The surface this binder covers has two characters. One part, built from a strand and the loops beside it, is greasy and partly aromatic, with a few lysines at its margin; the other is a polar, acidic edge. Both belong to a PilZ domain-containing protein from an unclassified member of the Eubacteriales, and the binder is an antibody Fv, a VH paired with a VL. Every structure and every binding effect described here is a computer prediction; none has been measured.

Target: MSEEKNNVENELVLDSTISTVILHIFKPSGEELNLSNKLDIEIQSITKHGIEFRTFFCLKKKMSFCFELVLNDEYKIVLVAEIADIIEEQDDYIYKCRYLHLSSMEESRINEYLGRHMVRKEG
Starting Fv: VH: EVQLQQSGAELVRPGASVKLSCTASGFTIRKYKIHWVKQRPEQGLEWIGRIYASKGLIRYAPKFQDKATITADTSSNTAYLQLSSLTSEDTAVYYCTRLVKNSGRILEYWGQGTTLTVSS VL: DIQMTQTTSSLSASLGDRVTISCRASQDIIDVVNWYQQKPDGTVKLLIYYTDKLQSGVPSRFSGSGSGTDYSLTISNLEQEDIATYFCQQGMQESVTFGGGTKVEIK

The predicted pose of the binder on its target:
């Protein structure tokens, strides 16, 4: 979880208490996976390139999913991401994900959110 | 070289309690999850629960929440399963097993099993 | 919890036969299934993990396959030492569950 250009890129988002739900999740083949239980996740970090989330479900690399992120002042955005790496810890899993198909507007919204929160965290 | 050595067979009366042990060699239980599994001849294998000793995290299957107590002593590299209020339904072989650290919840190494007989 | 079903509780086969043991999950488990062998003396060992990956030290006559809800273990050339009970297990949920087991005997 390091993306760095020399300028702004060492900024990290530490908004580790965001709970949300995966709306749709797809096998690497593209077939939608239907689960009997909702897949609730806890987002551990948000960057301009992706998210990391925690869940008890064992998932696979290259699965893609849609999720809701509440940004500023009750505004929601629905984003698409893909599982790029699996980081196992304790009894649950942490998945490192990158965004897919990010529009210019979505990118701008994410960057604004990060700017507000990264300044607060970093001095 | 990884081994899980379980305590010997137990014969106990209904209503009693018993504490079964599982001692690891070739690895430290502090770094791994130790699972307990019950096997009755006609019921197959049932997951009882597990302990992750370094973090103090213990989980039980709902069926065993009031029956089983899982503990560990990292200084002796030993995990324990205590079963209370024993009945004939507790007569079974009990296994301890180690989960691989990575995904898939793979039970890679198994102890030899401890036979518990609850006679009325 | 995800239920794992092995409908065949026992089977008899001849030495050299190809034996296939089936396992069905109550929901799609995205290949997160492991297979275990329990010998008559009670010894249990891992054979196959993640549907089709062979554990180190396990003979190549064992193989696994499947997807979605349907999985199987195949022994391509049954040997005397393969007399055992075979269990599937899902690892997708925190509470792992096992199939009921399939006992293989030599006729």
């Amino acid at each position: 979880m390091s993306e760095e250009k020399n300028n702004v890129e060492n900024e990290l988002v530490l908004d580790s208490t965001i709970s949300t739900v995966i709306l749709h999740i797809f096998k690497p083949s593209g077939e939608e996976l239907n689960l009997s239980n909702k897949l609730d996740i806890e987002i551990q970090s948000i960057t301009k390139h992706g998210i990391e989330f925690r869940t008890f479900f064992c998932l696979k690399k290259k699965m893609s999913f849609c999720f809701e992120l509440v940004l500023n002042d009750e505004y929601k955005i629905v984003l698409v991401a893909e599982i790029a790496d699996i980081i196992e810890e304790q009894d649950d899993y942490i998945y490192k994900c990158r965004y897919l198909h990010l529009s210019s507007m979505e990118e701008s919204r994410i960057n604004e959110y990060l700017g507000r929160h990264m300044v607060r965290k970093e001095g | 070289e990884v081994q899980l050595q379980q305590s010997g067979a137990e014969l106990v009366r209904p209503g009693a309690s018993v504490k079964l042990s599982c001692t690891a060699s070739g690895f430290t239980i502090r770094k791994y999850k130790i699972h307990w599994v019950k096997q009755r001849p006609e019921q197959g294998l049932e997951w009882i629960g597990r302990i992750y000793a370094s973090k103090g995290l213990i989980r039980y299957a709902p069926k065993f929440q009031d029956k089983a107590t899982i503990t560990a002593d990292t200084s002796s590299n030993t995990a324990y399963l205590q079963l209370s209020s024993l009945t004939s339904e507790d007569t079974a072989v009990y296994y301890c097993t180690r989960l691989v650290k990575n995904s898939g919840r793979i039970l890679e190494y198994w102890g030899q099993g401890t036979t518990l007989t609850v006679s009325s | 919890d995800i239920q794992m079903t092995q409908t065949t509780s026992s089977l008899s086969a001849s030495l050299g036969d190809r034996v296939t043991i089936s396992c069905r999950a109550s929901q799609d488990i995205i290949d997160v299934v492991n297979w275990y062998q329990q010998k008559p003396d009670g010894t249990v060992k891992l054979l196959i993990y993640y549907t089709d990956k062979l554990q180190s030290g396990v003979p190549s006559r064992f193989s696994g396959s499947g997807s979605g809800t349907d999985y199987s273990l195949t022994i391509s050339n049954l040997e005397q030492e393969d007399i055992a009970t075979y269990f599937c297990q899902q690892g997708m949920q925190e509470s792992v569950t096992f199939g009921g087991g399939t006992k293989v005997e030599i006729k």

Numbering runs sequentially along each chain, so it does not follow the usual antibody schemes. In the starting model, VH faces the acidic edge: K33 in CDR-H1 and R50 in CDR-H2 each form a salt bridge with the target's D91, while Y52 and K55 in CDR-H2 rest against the target's Q90. R105 in CDR-H3 reaches the backbone of the target's F56. VL takes the greasier side. Its I30, in CDR-L1, lies among the target's L33, L59 and M63 and the lysines K27 and K60, and its M92, in CDR-L3, sits against F57 and pairs backbone to backbone with C58.

The first candidate carries VH Y52N, in CDR-H2. Once the Y52N variant is adopted, the binder is predicted to bind the target more tightly. Tyrosine lies against the target's Q90; asparagine makes only light contact with Q90 and D91. In the same model, VL E94 no longer sits close to the like-charged D91. A small polar side chain may simply suit this polar edge better than a bulky ring, though the contacts only partly account for the gain. N52 enters the parent.

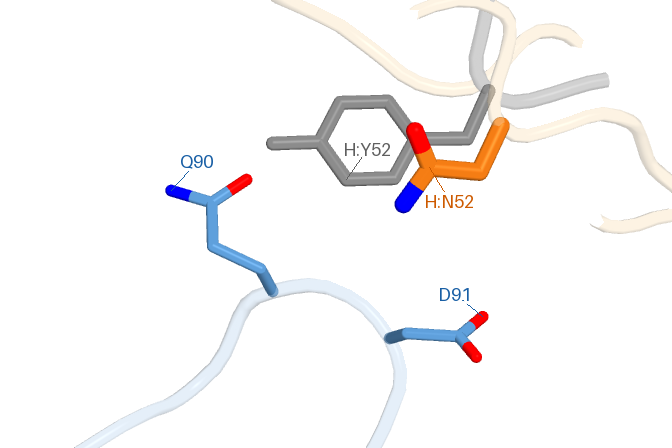
VH Y52N beside the target's Q90 and D91, with the old side chain in gray, the new one in orange and the target's residues in blue. Throughout, dashed lines are the polar contacts of just the one model drawn; the discussion ignores those that don't recur across predictions.

The next candidate combines VH L57V in CDR-H2 with VL I30T in CDR-L1 and VL G91T in CDR-L3. Introduced into the parent, the trio produces a large predicted loss in binding to the target. In the parent, L57 lies against D91, I30 fills its greasy site and also makes a backbone hydrogen bond to K60, and G91 lightly meets C58. The variant yields no reliable placement, so its new contacts cannot be read. Threonine is more polar than isoleucine and may serve the greasy site poorly, but the three replacements are not separated. The parent stands.

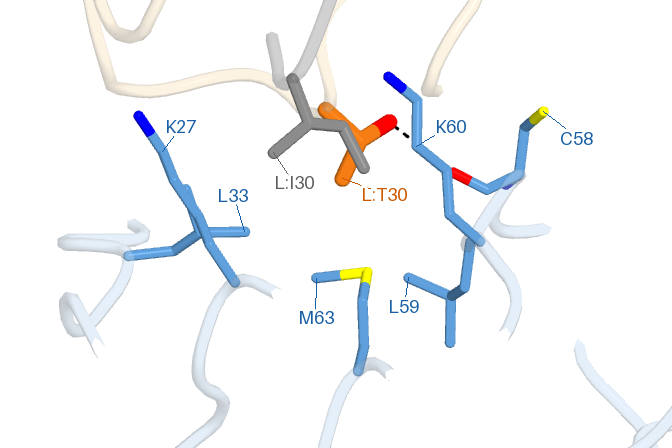
VL I30T near the target's K27, L33, C58, L59, K60 and M63.

VH R105L, in CDR-H3, comes alone. Checked in silico, R105L looks like a severe binder downgrade. The arginine side chain hydrogen-bonds to the backbone of the target's F56; leucine only grazes Y93. VH G104 gains a backbone hydrogen bond to Y93, while VL I30 loses its contact with K27. Leucine's side chain cannot form a hydrogen bond, which probably explains much of the drop. R105 stays.

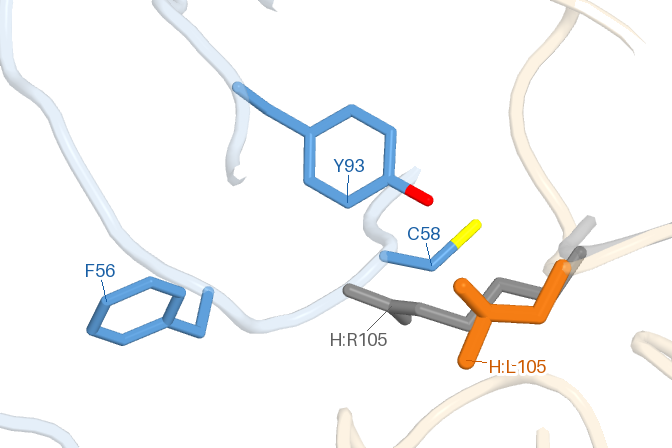
VH R105L near the target's F56, C58 and Y93.

Two VL replacements follow, Y50L in CDR-L2 and M92F in CDR-L3. Re: Y50L + M92F on this binder, it is predicted to bind the target more tightly. Y50 has only a light touch on C58, and L50 has no lasting contact at all. F92 spreads over L35, F57, C58 and L59, where M92 met F57, and it keeps the backbone pairing with C58. VH G104 also gains a backbone hydrogen bond to Y93, and VL I30 a contact with K60. An aromatic ring plausibly suits this greasy patch, but the pair is scored together, so neither replacement can claim the gain. Both join the parent.

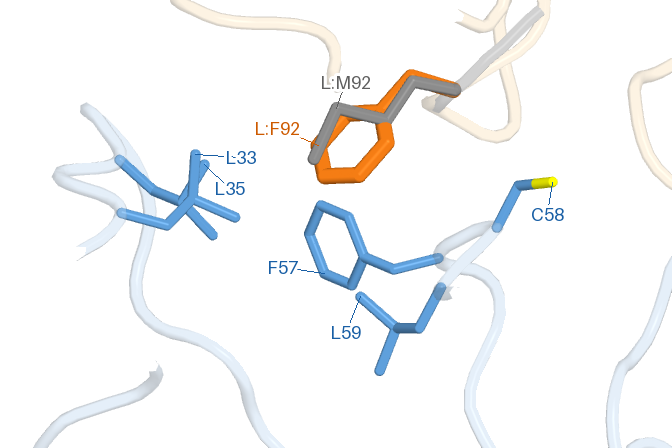
VL M92F among the target's L33, L35, F57, C58 and L59.

VH K55R in CDR-H2, VH K101R in CDR-H3 and VL Q93F in CDR-L3 form the next candidate. Incorporating K55R + K101R + Q93F is expected to reduce affinity. Yet the contacts look richer: R55 hydrogen-bonds to Q90 and lies against it, where K55 only brushed E89 and Q90; R101 stays as lightly placed near E88 as K101 was; and F93 covers F56 and F57, where Q93 scarcely met F57. Nothing in this list explains the loss. The parent is unchanged.

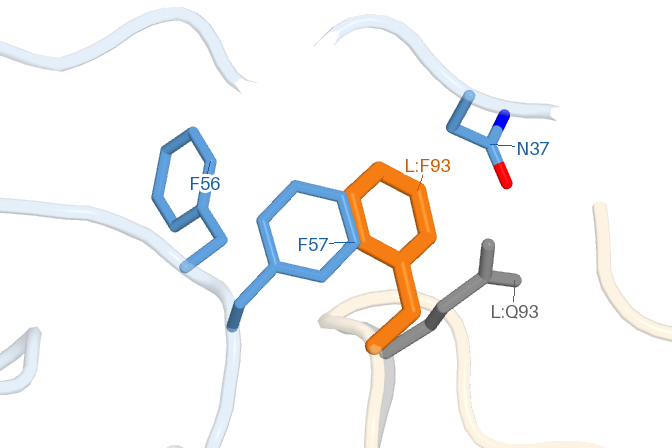
VL Q93F beside the target's N37, F56 and F57.

Scored VH L99I + VH R105Y, both in CDR-H3, with VL I30P in CDR-L1. Verdict: a large predicted loss. Position 99 has no lasting target contact before or after. Y105 keeps the hydrogen bond to the F56 backbone and touches both C58 and Y93. P30 retains L33, M63 and the backbone hydrogen bond to K60, but gives up side-chain contact with K27, L59 and K60. Nearby, VL D28 trades its salt bridge with K27 for contacts with N34, VH K33 now hydrogen-bonds to the D91 backbone but leaves Q90's side, and VH G104 loses its bond to Y93. The shrunken greasy contact at position 30 may contribute; the grouping prevents a firmer reading. None is kept.

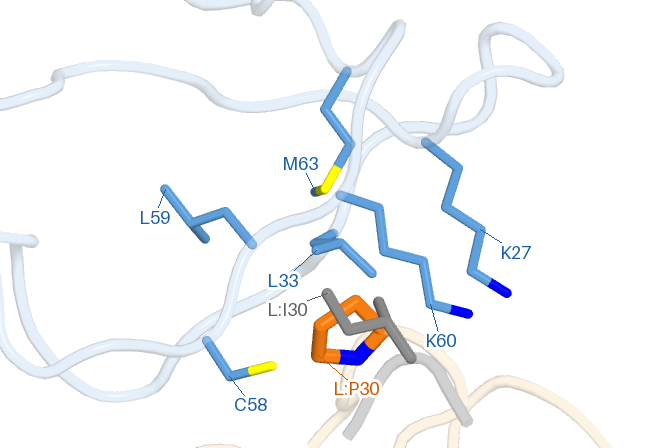
VL I30P near the target's K27, L33, C58, L59, K60 and M63.

VH K55R returns, now with VH N102P in CDR-H3. Once the K55R + N102P variant is adopted, the binder is predicted to bind the target more loosely. R55 makes only passing contact with E89 and D91. N102's backbone hydrogen bond to E88 gives way to one from P102 to Y93, with the proline ring resting against E88. VL D28 also moves away from the like-charged E31. Contacts are exchanged rather than plainly lost, so they leave the result largely unexplained. The parent remains.

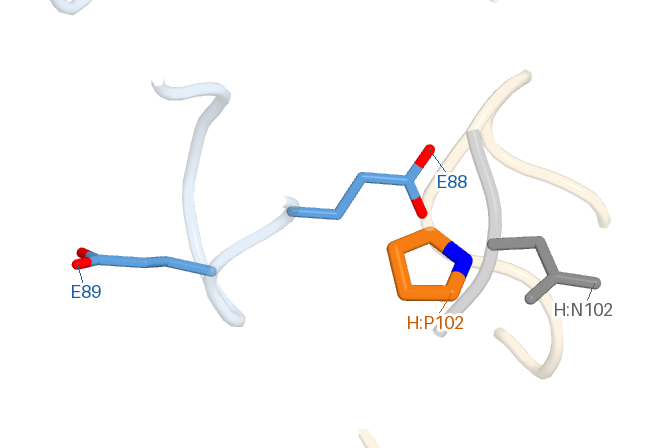
VH N102P beside the target's E88 and E89.

VL F92Y tests CDR-L3 by itself. Introduced into the parent, F92Y produces a large predicted loss in binding to the target. Y92 keeps F57, C58 and the backbone pairing with C58, but no longer covers L35 or L59, and VH G104 loses its bond to Y93. The two side chains differ by a single hydroxyl, whose polarity probably sits badly against this greasy surface. F92 stays.

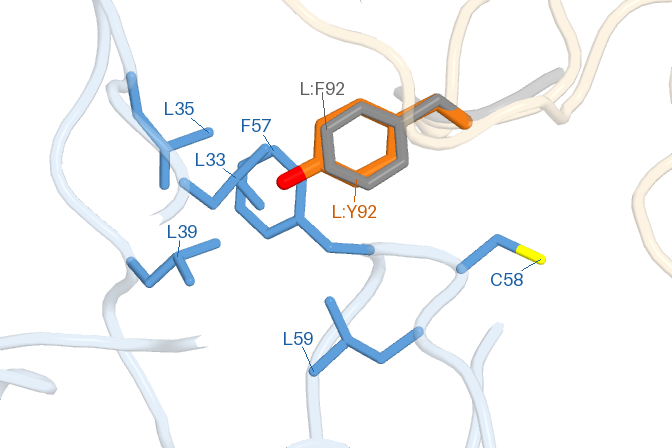
VL F92Y among the target's L33, L35, L39, F57, C58 and L59.

The next candidate joins VH R50G in CDR-H2, VH R105V in CDR-H3 and VL F92G in CDR-L3. Checked in silico, R50G + R105V + F92G looks like a severe binder downgrade. The parent's R50 forms a salt bridge with D91, R105 bonds to the F56 backbone and lies against Y93, and F92 covers the greasy patch. The replacements remove charge, hydrogen-bonding ability and aromatic bulk together, a plausible cause, although the model settles on no dependable arrangement. The shares cannot be divided, and the parent stands.

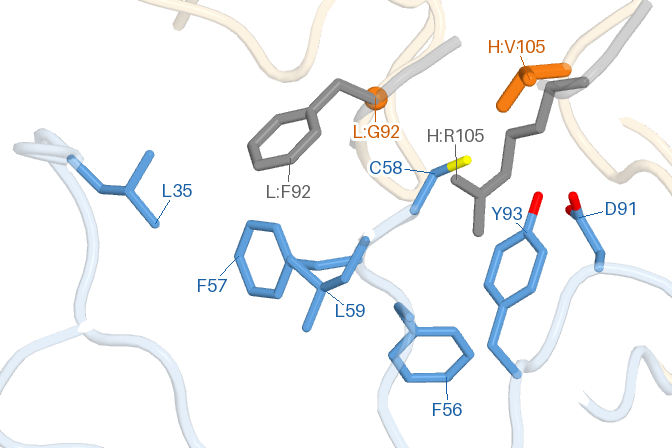
VL F92G and VH R105V, laid onto the earlier design's pose, near the target's L35, F56, F57, C58, L59, D91 and Y93.

Here VH R105E is combined with VL F92R and VL Q93R. Re: R105E + F92R + Q93R on this binder, it is predicted to bind the target much more loosely. The first replacement reverses a charge, the second puts a charge where a greasy ring lay over L35, F57, C58 and L59, and the third changes a residue that only lightly meets F57. Charge on the greasy patch is a likely burden, but no trustworthy pose emerges to show it. The parent carries on.

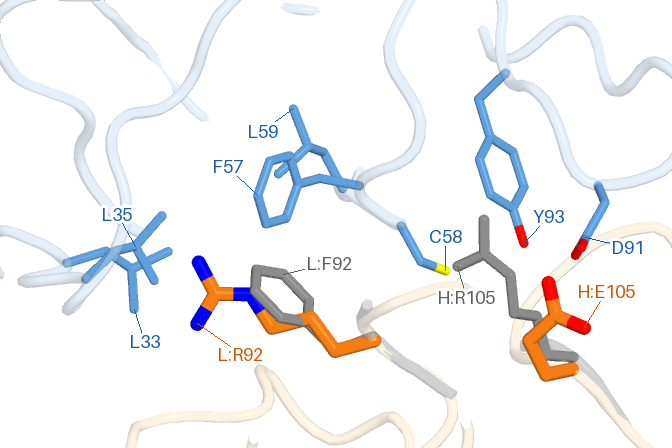
VL F92R and VH R105E, laid onto the earlier design's pose, near the target's L33, L35, F57, C58, L59, D91 and Y93.

VH K101F in CDR-H3 comes with VL G91L in CDR-L3. Incorporating K101F + G91L is expected to reduce affinity sharply. F101 only skims E88 and Q90, while L91 settles against F56. The whole binder shifts: VH K33 gives up its side-chain bond to the Q90 backbone and its contact with Q90, and instead makes a backbone bond to D91; VL Q27 gains a bond to the N34 backbone; VH G104 loses Y93. Added bulk at one or both positions may force the shift. Neither is retained.

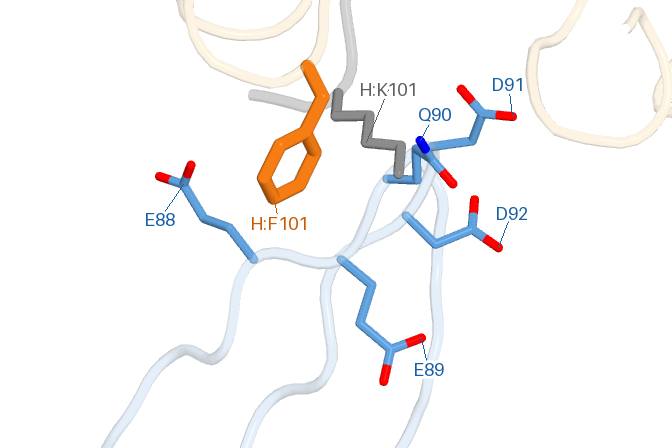
VH K101F near the target's E88, E89, Q90, D91 and D92, with the old binder laid onto the new pose.

Scored VL E94D, in CDR-L3. Verdict: neutral, by prediction. Both side chains lie against F56, and aspartate keeps glutamate's negative charge on a shorter side chain, which fits the unchanged result. The model drops the backbone hydrogen bonds from VH N102 and S103 to E88, with no predicted penalty. E94 remains in the parent.

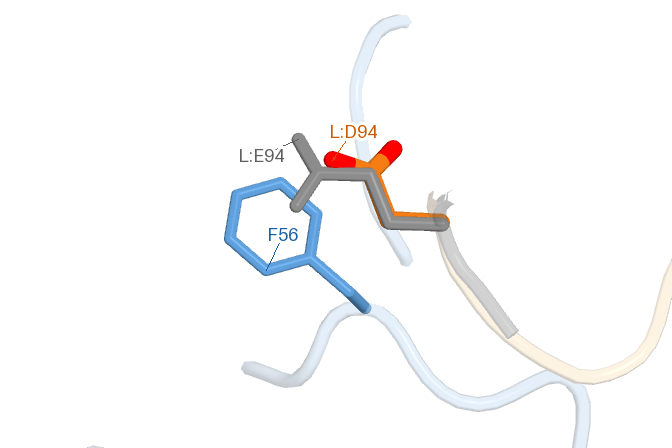
VL E94D beside the target's F56.

VH L99Q and VH G104P, both in CDR-H3, join VL F92L in CDR-L3. Once the L99Q + G104P + F92L variant is adopted, the binder is predicted to bind the target far more loosely. L99 has no lasting contact to lose, but G104 makes a backbone hydrogen bond to Y93 and F92 covers the greasy patch. Leucine is greasy but lacks the aromatic ring, which may matter; without a credible pose, the cause stays open. The parent is kept.

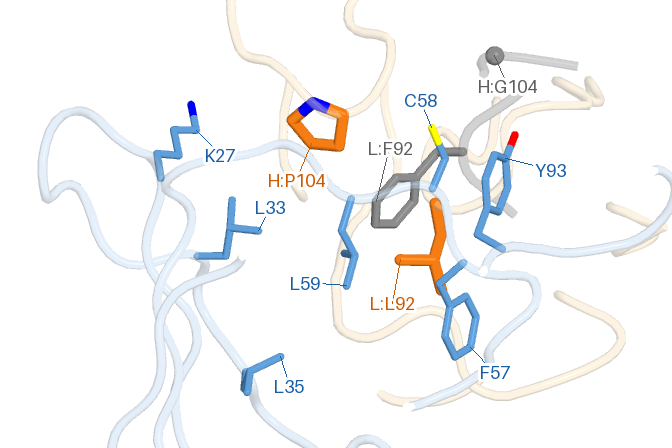
VL F92L and VH G104P near the target's K27, L33, L35, F57, C58, L59 and Y93.

VH N52Q in CDR-H2, VH S103N in CDR-H3 and VL D28W in CDR-L1 make up another candidate. Introduced into the parent, N52Q + S103N + D28W produces a large predicted loss in binding to the target. N52 hydrogen-bonds to Q90, S103's backbone bonds to E88, and D28 forms a salt bridge with K27 while touching L33. Tryptophan cannot replace that charge pairing, a probable part of the cost, but the variant's pose is too uncertain to apportion it. All three are dropped.

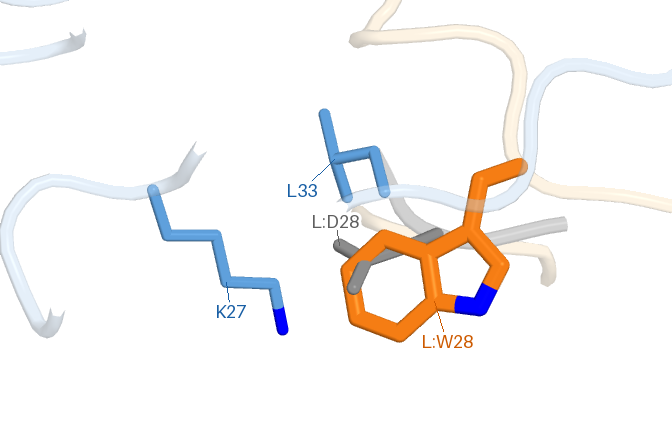
VL D28W beside the target's K27 and L33.

VH K33P in CDR-H1 is grouped with VH K55R in CDR-H2 and VH K101R in CDR-H3. Checked in silico, K33P + K55R + K101R looks like a binder upgrade. P33 loses lysine's bond to the Q90 backbone but still lies against Q90 and D91. R55 forms salt bridges with D91 and D92, despite sitting near the target's like-charged R54, and R101's side chain bonds to the E88 backbone. VH R30 and K31 add backbone bonds to Q90, N52 now rests against D91, and G104 loses its bond to Y93. Arginine's positive charge plausibly suits the acidic edge, though the three are not tested apart. All three enter the parent.

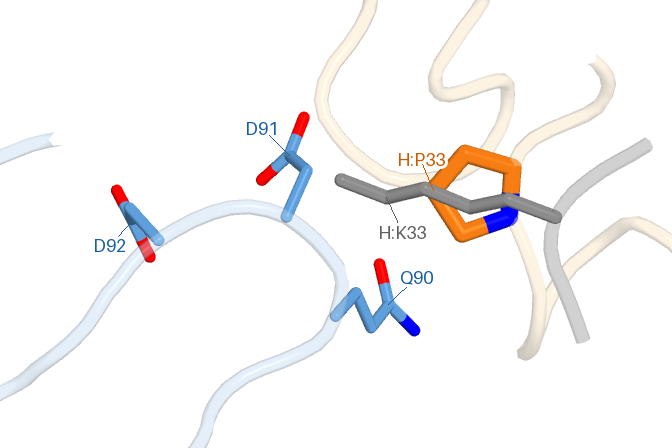
VH K33P beside the target's Q90, D91 and D92.

This last parent is the overall best. It carries VH K33P, Y52N, K55R and K101R with VL Y50L and M92F, and is predicted to bind far better than the starting Fv.

Final Fv: VH: EVQLQQSGAELVRPGASVKLSCTASGFTIRKYPIHWVKQRPEQGLEWIGRINASRGLIRYAPKFQDKATITADTSSNTAYLQLSSLTSEDTAVYYCTRLVRNSGRILEYWGQGTTLTVSS VL: DIQMTQTTSSLSASLGDRVTISCRASQDIIDVVNWYQQKPDGTVKLLIYLTDKLQSGVPSRFSGSGSGTDYSLTISNLEQEDIATYFCQQGFQESVTFGGGTKVEIK

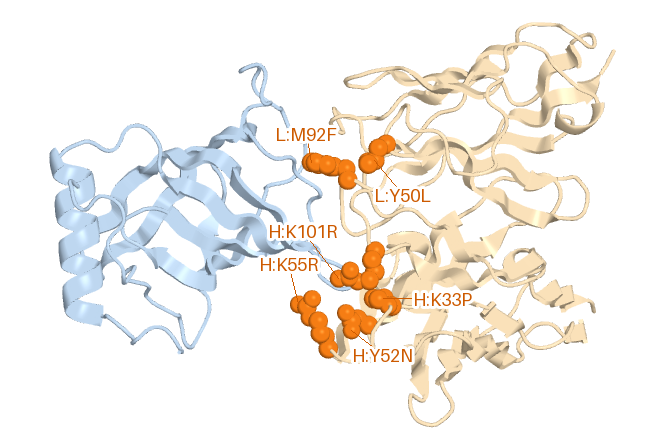
The whole final complex, target in pale blue and binder in pale orange, with the side chains that differ from the start shown as orange spheres.

The predictions favor a binder that treats the two parts of this surface differently. Against L35, F57, C58 and L59, VL position 92 wants a greasy aromatic ring: phenylalanine arrives in a winning pair, and tyrosine alone costs dearly. Glycine, arginine and leucine there appear only in losing groups. VL I30 serves the neighboring greasy site, with threonine and proline found only in groups that fare far worse. VL D28 pairs with K27 and is best left acidic, while position 94 accepts either acid.

Along the acidic edge, VH R50 offers charge to D91, and asparagine at VH 52 is favored over tyrosine. Arginines at VH 55 and 101 succeed beside P33 but also appear in losing combinations, so their value seems to depend on their companions. VH R105 looks essential for reaching the F56 backbone: leucine alone is heavily penalized, and no group that replaces this arginine succeeds. What to avoid is polarity or charge on the greasy patch, loss of positive charge facing D91, and, more tentatively, bulk at VL G91 or proline at VH 102 and 104, which were seen only in losing groups.